Designing a Minibinder for a DUF433 Protein

The surface covered by the binder is mostly helical, with exposed hydrophobic side chains lying among charged ones and short loops alongside. It belongs to a DUF433 domain-containing protein from a Poribacteria bacterium, and the sequence shown may be one domain of that protein.

Target sequence: MELTSVFEFVNPETIRIKGTRVGIEIVIEKFLEGVNPKEIQRHYPHLTLKQIYATITYYLFNKEMIDTYIETGYKRIETAYEAQRENPPPGVKRLMKIKAQREAQRMASVKSDNEQKSNPFPS

The starting binder has 94 residues and four helices: DVFDALIDFLIELVERFGAFYYDDFVYLYVKKKIKKIVNKSGYKFDEDDLEELASRFWQAIEKAGDDDDDDDDDLDKAMQRLQDALEKMLKKQK

All structures and outcomes here come from computation, and no affinity has been measured. Every edit is made in the binder, and each design is compared with its parent, the best design up to that point.

Design 1. What happens with Y29N/D69P/D76Y, which alters helix 2, a loop and helix 4? Prediction: a large loss, and the starting binder remains the parent. In the parent, Tyr29 rests on target Ile77 and Asp76 forms a salt bridge with target Arg94, while Asp69 has no lasting contact. Giving up an aromatic ring and a charge pair could be costly, but the new complex cannot be modelled reliably, so the cause is uncertain.

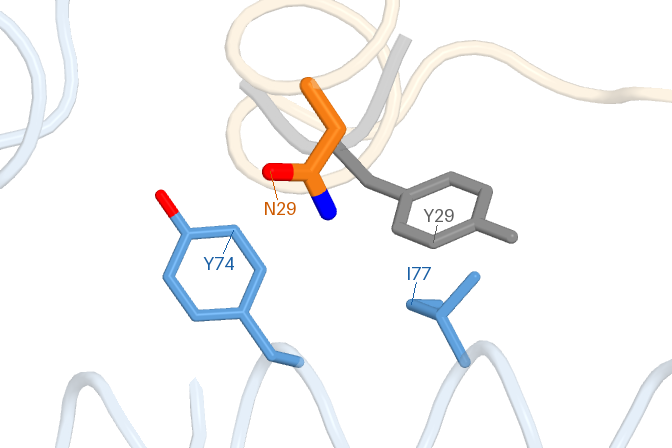
Y29N beside target Tyr74 and Ile77, with the old side chain gray, the new one orange and target residues blue. Throughout, dashed lines are the polar contacts of just the one model drawn; the text follows the consensus of the predictions, so the two can differ.

Design 2. How does F25M, in helix 2, compare? Prediction: computed binding goes up, and this becomes the parent. Phe25 lies against target Glu25, Tyr69, Ile70, Gly73 and Ile77. Methionine keeps these neighbours and also reaches target Tyr74. A flexible hydrophobic chain probably fits this patch better than a rigid ring. Elsewhere, binder Lys31 gains a salt bridge to target Glu33, while those to target Lys30 from Glu47, and to target Arg42 and Arg76, are lost.

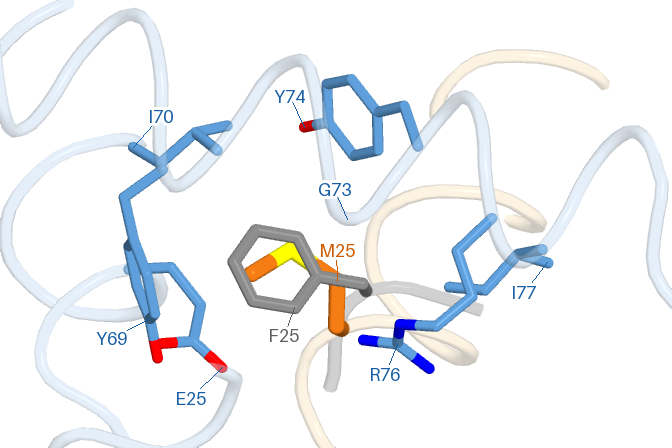
F25M among target Glu25, Tyr69, Ile70, Gly73, Tyr74, Arg76 and Ile77.

Design 3. What follows from E15R/D24S/Y29W, in helices 1 and 2? Prediction: the design comes out ahead, and all three edits carry forward. Binder Arg15 touches target Val92, as glutamate did. Ser24 preserves the hydrogen bond to the backbone of target Gly23 while removing a negative charge beside target Glu25. Trp29 retains tyrosine's contacts with target Tyr74, Ile77 and Glu78, extends to Tyr81 and hydrogen-bonds to Glu78. Less repulsion and a broader ring may both help, though their shares cannot be separated.

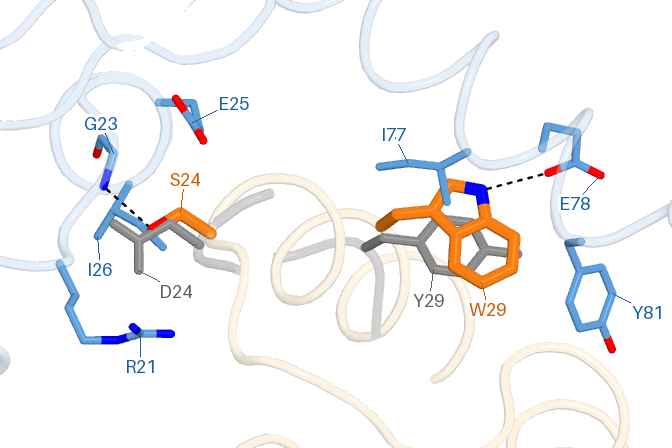
D24S and Y29W with target Gly23, Glu25, Ile26, Ile77, Glu78 and Tyr81.

Design 4. Where does R16K/F17D/S24K, in the same two helices, leave the binder? Prediction: behind the parent, which stays. Binder Lys16 still touches target Tyr81 and Gln84 but lacks arginine's hydrogen bond to the Tyr81 backbone. Asp17 trades phenylalanine's contact with target Ala80 and Tyr81 for a backbone hydrogen bond to Arg85. Lys24 loses serine's bond to target Gly23. Any of these could contribute.

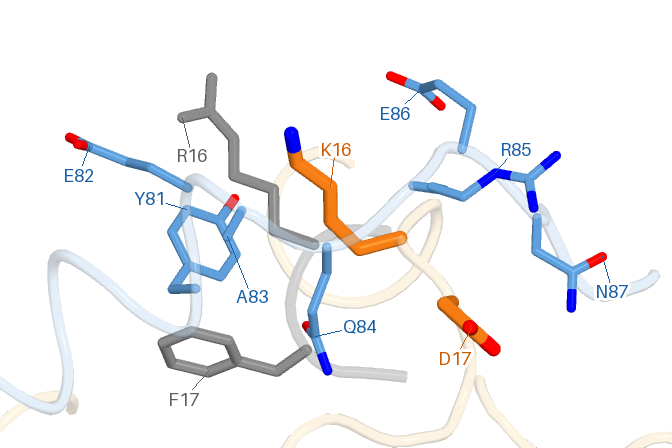
R16K and F17D beside the target stretch from Tyr81 to Asn87.

Design 5. What does R16N/M25Q/W29Y do in helices 1 and 2? Prediction: computed binding falls sharply, and the edits are dropped. No dependable pose emerges, so only the old contacts can guide us. Asparagine may be too short to reach the target backbone as Arg16 does, glutamine brings a polar amide to the largely hydrophobic site of Met25, and tyrosine offers less surface than Trp29.

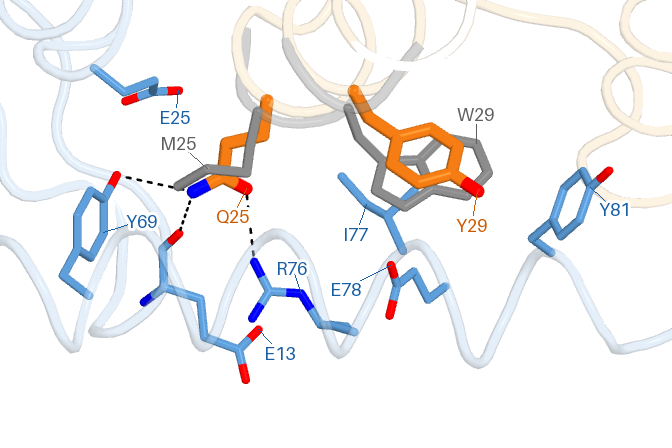
M25Q and W29Y with target Glu25, Tyr69, Ile77, Glu78 and Tyr81.

Design 6. How does D4W/E12I/M25H fare, again in helices 1 and 2? Prediction: it comes out far behind, leaving the parent in place. Binder Trp4 lies against target Arg102 and Arg106 but cannot form aspartate's salt bridges with them. Ile12 touches target Tyr81, as glutamate did. His25 adds a hydrogen bond to target Glu25 but loses methionine's contact with Ile70, Tyr74 and Ile77. The missing charge pairs and reduced hydrophobic cover are both plausible causes.

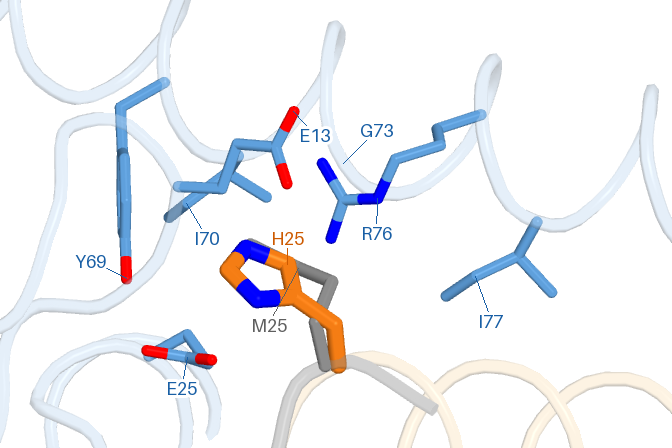
M25H with target Glu25, Tyr69, Ile70, Gly73 and Ile77.

Design 7. What is the effect of R16V alone, late in helix 1? Prediction: a large loss, so arginine stays. Valine still touches target Tyr81 and Gln84, and now Arg85, but its side chain cannot hydrogen-bond to the Tyr81 backbone. This single edit suggests that position 16 needs reach and a hydrogen-bond donor. Valine's branched shape may also sit poorly in the helix.

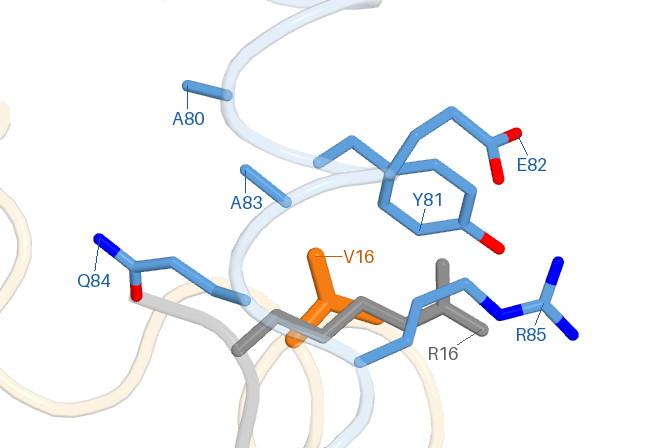
R16V beside the target stretch from Ala80 to Arg85.

Design 8. What comes of E12R, a charge reversal in helix 1? Prediction: essentially no change, and the parent is kept. Glutamate and arginine both lie against target Tyr81, and no other contact shifts. In this setting, the sign of the charge seems to matter little.

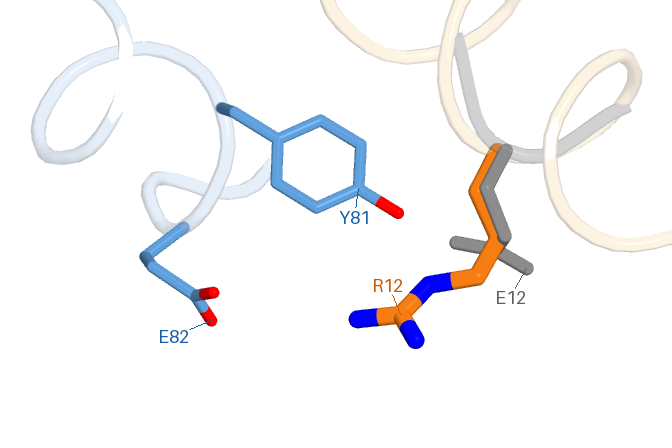
E12R next to target Tyr81 and Glu82.

Design 9. How about Y22Q/D48E/L75N, spread over a loop and helices 3 and 4? Prediction: computed binding goes down, and none is retained. Binder position 22 only grazes target Arg21 with either residue. Glu48 exchanges a hydrogen bond to target His43 for a salt bridge to Arg42, but comes close to the like-charged Glu39. Leu75 sits against target Gly91, Arg94 and Leu95, whereas asparagine just brushes Arg94. That lost hydrophobic contact is a likely contributor.

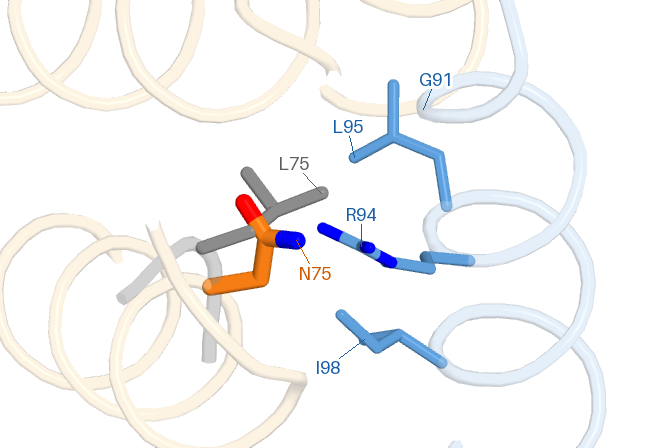
L75N with target Gly91, Arg94, Leu95 and Ile98.

Design 10. What does K32Q/E47D/M79W bring to helices 2, 3 and 4? Prediction: computed binding holds about level, and the parent stays. Binder Gln32 has only a faint contact with target Tyr74, where lysine rested. Asp47 withdraws from the like-charged target Glu33. Trp79 keeps methionine's contact with target Ile98 but not Leu95. Small gains and losses may cancel, or these positions may simply be tolerant.

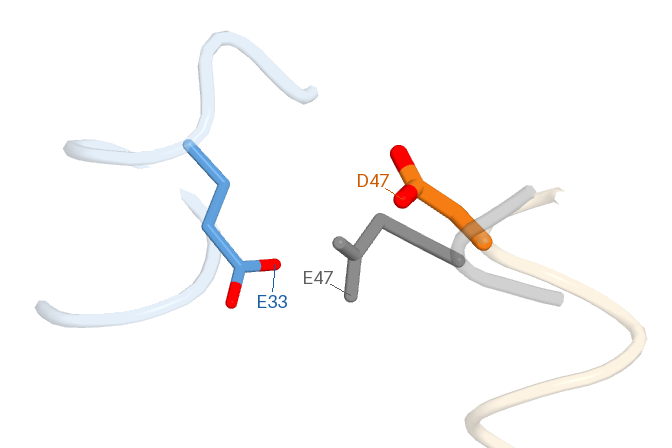
E47D near target Glu33.

Design 11. How does helix 1 respond to F9I/I11Y/R16Y? Prediction: the design falls behind and is set aside. Binder Ile9 loses phenylalanine's contact with target Tyr81. Tyr11 stays on target Leu95 but shifts from Met96 to Lys99. Tyr16 touches target Ala80, Tyr81 and Gln84 without arginine's backbone hydrogen bond, and binder Phe17 comes away from Ala80 and Tyr81. The grip around target Tyr81 appears to loosen, although no single edit can be blamed.

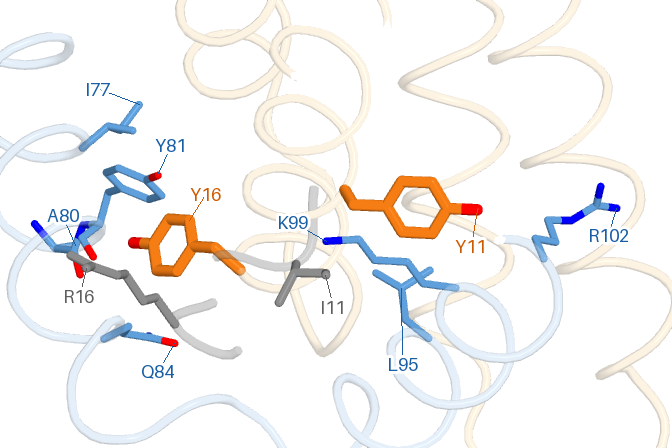
R16Y and I11Y with target Ala80, Tyr81, Gln84, Leu95 and Lys99, the old binder laid onto the new pose.

Design 12. What about F3Y, at the start of helix 1? Prediction: neither gain nor loss to speak of, so phenylalanine remains. Either ring lies against target Arg102, and the added hydroxyl finds no target partner. The aromatic face probably supplies this contact in both.

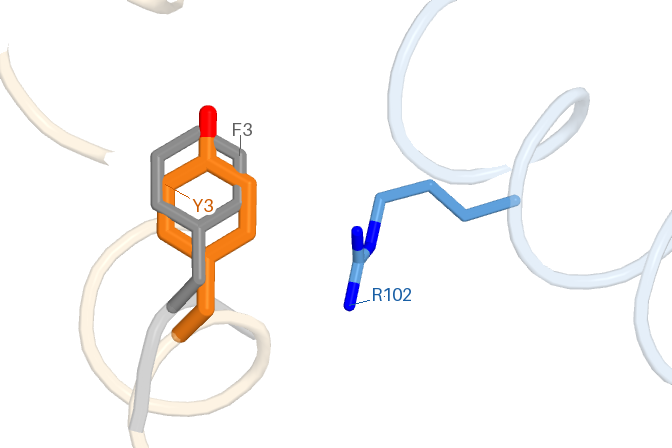
F3Y against target Arg102.

Design 13. Where does D8F/Y21G/D72E land, with edits in helix 1, a loop and helix 4? Prediction: about even with the parent, which is kept. Binder Phe8 gives up aspartate's salt bridge and only skims target Lys99. Position 21 has no lasting target contact before or after, and Glu72 touches target Arg94 as aspartate did. The bridge to Lys99 thus seems dispensable here, perhaps because water competes well for exposed charges.

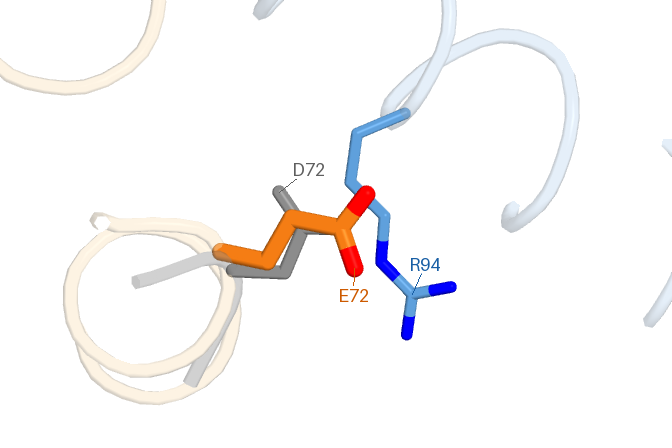
D72E beside target Arg94.

Design 14. What results from E12L/D23N/E47M, replacing acids in helix 1, a loop and helix 3? Prediction: computed binding drops steeply, and the parent stands. Binder Leu12 still touches target Tyr81. Asn23 and Met47 make no lasting contact, where the acids sat near target Glu25 and Glu33, respectively. Removing those repulsions would be expected to help. Helix 4 loses some contact with target Gly91 and Arg94, but the contacts do not explain so large a loss.

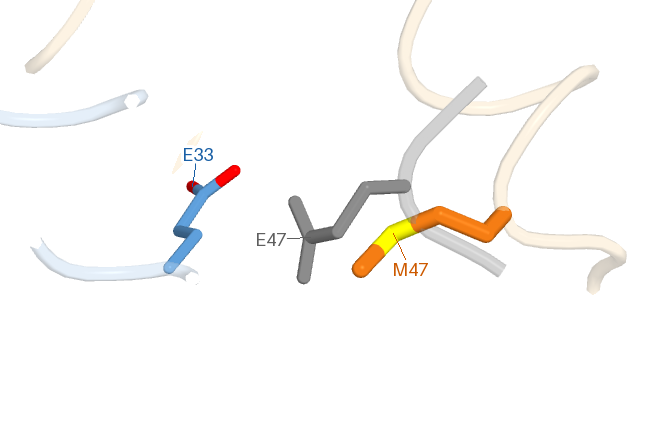
E47M near target Glu33.

Design 15. What happens with R16Q/E47N/E51D, in helices 1 and 3? Prediction: a gain, making this the new parent. Binder Gln16 stays against target Tyr81, and its hydrogen bond goes to the backbone of Ala83 instead of Tyr81. Asn47 touches target Glu33 without glutamate's repulsion. Asp51 keeps the salt bridge to target Lys30, though it now lies near Glu33. Credit cannot be divided, but glutamine fits the idea that position 16 should reach the target backbone.

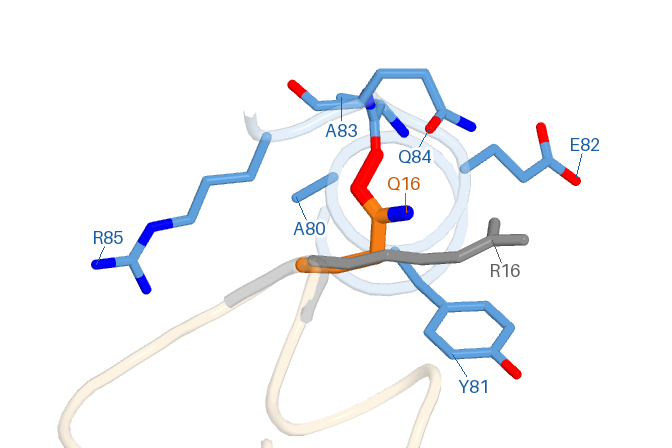
R16Q beside the target stretch from Ala80 to Arg85.

Design 16. How does L10A/E12R/K92R perform, in helices 1 and 4? Prediction: it comes out ahead and takes over as parent. Binder Ala10 keeps only a trace of leucine's contact with target Leu95, which binder Ala64 now touches. Arg12 goes beyond glutamate's contact with target Tyr81, hydrogen-bonding to the backbones of Tyr81 and Glu82. Binder position 92 stays clear of the target. Since E12R alone made no difference in design 8, any benefit from it presumably depends on other changes, such as Gln16 or Ala10.

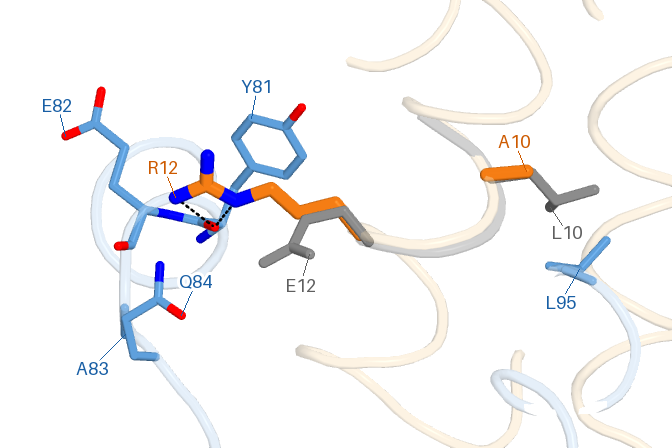
E12R and L10A with target Tyr81, Glu82, Ala83, Gln84 and Leu95.

Design 17. What does D8E/L13V/M25H do in helices 1 and 2? Prediction: computed binding goes down, and the parent is retained. Binder Glu8 preserves the salt bridge to target Lys99, while Val13 keeps little of leucine's contact with target Tyr81. His25 adds hydrogen bonds to target Glu13, Glu25 and Tyr69 but leaves Ile70 and Tyr74. As in design 6, polar bonds may be a poor trade for methionine's fit, although histidine is never tested alone.

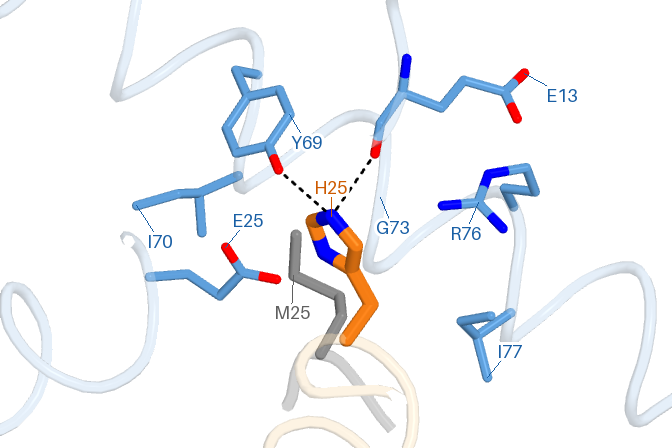
M25H with target Glu13, Glu25, Tyr69, Ile70, Gly73 and Ile77.

The best overall is design 16, far ahead of the start in the prediction and with a confidently modelled interface. It carries L10A/E12R/E15R/R16Q/D24S/F25M/Y29W/E47N/E51D/K92R.

Final sequence: DVFDALIDFAIRLVRQFGAFYYDSMVYLWVKKKIKKIVNKSGYKFDNDDLDELASRFWQAIEKAGDDDDDDDDDLDKAMQRLQDALEKMLKRQK

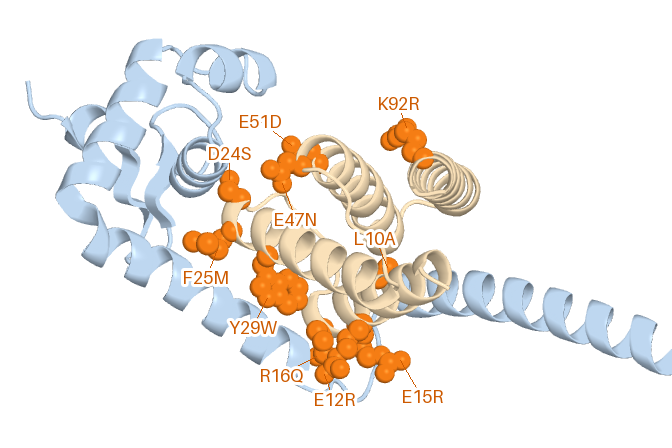
The final complex, with the target pale blue, the binder pale orange and side chains that differ from the start as orange spheres.

What does this target want from a binder? The predictions favor hydrophobic cover along the target helix from Tyr69 to Tyr81, with flexible methionine at binder position 25, leucine at 28 and broad tryptophan at 29. Binder Phe9, Leu13 and Phe17 gather around target Tyr81, where long hydrogen-bond donors, Gln16 and Arg12, reach the nearby backbone. The target's patch of Val92, Leu95 and Ile98 is covered by binder Ile11, Val14, Leu75 and Met79.

At the edges, the favored designs have small or neutral polar residues, Ser24 and Asn47, facing target acids, and retain Asp4 opposite target Arg102 and Arg106. Binder positions 3 and 8 appear more forgiving. The clearest thing to avoid is a side chain at 16 that cannot bond to the target backbone. With less certainty, because those edits came in groups, the predictions also disfavor polar residues at 25 and 75 and smaller side chains around target Tyr81.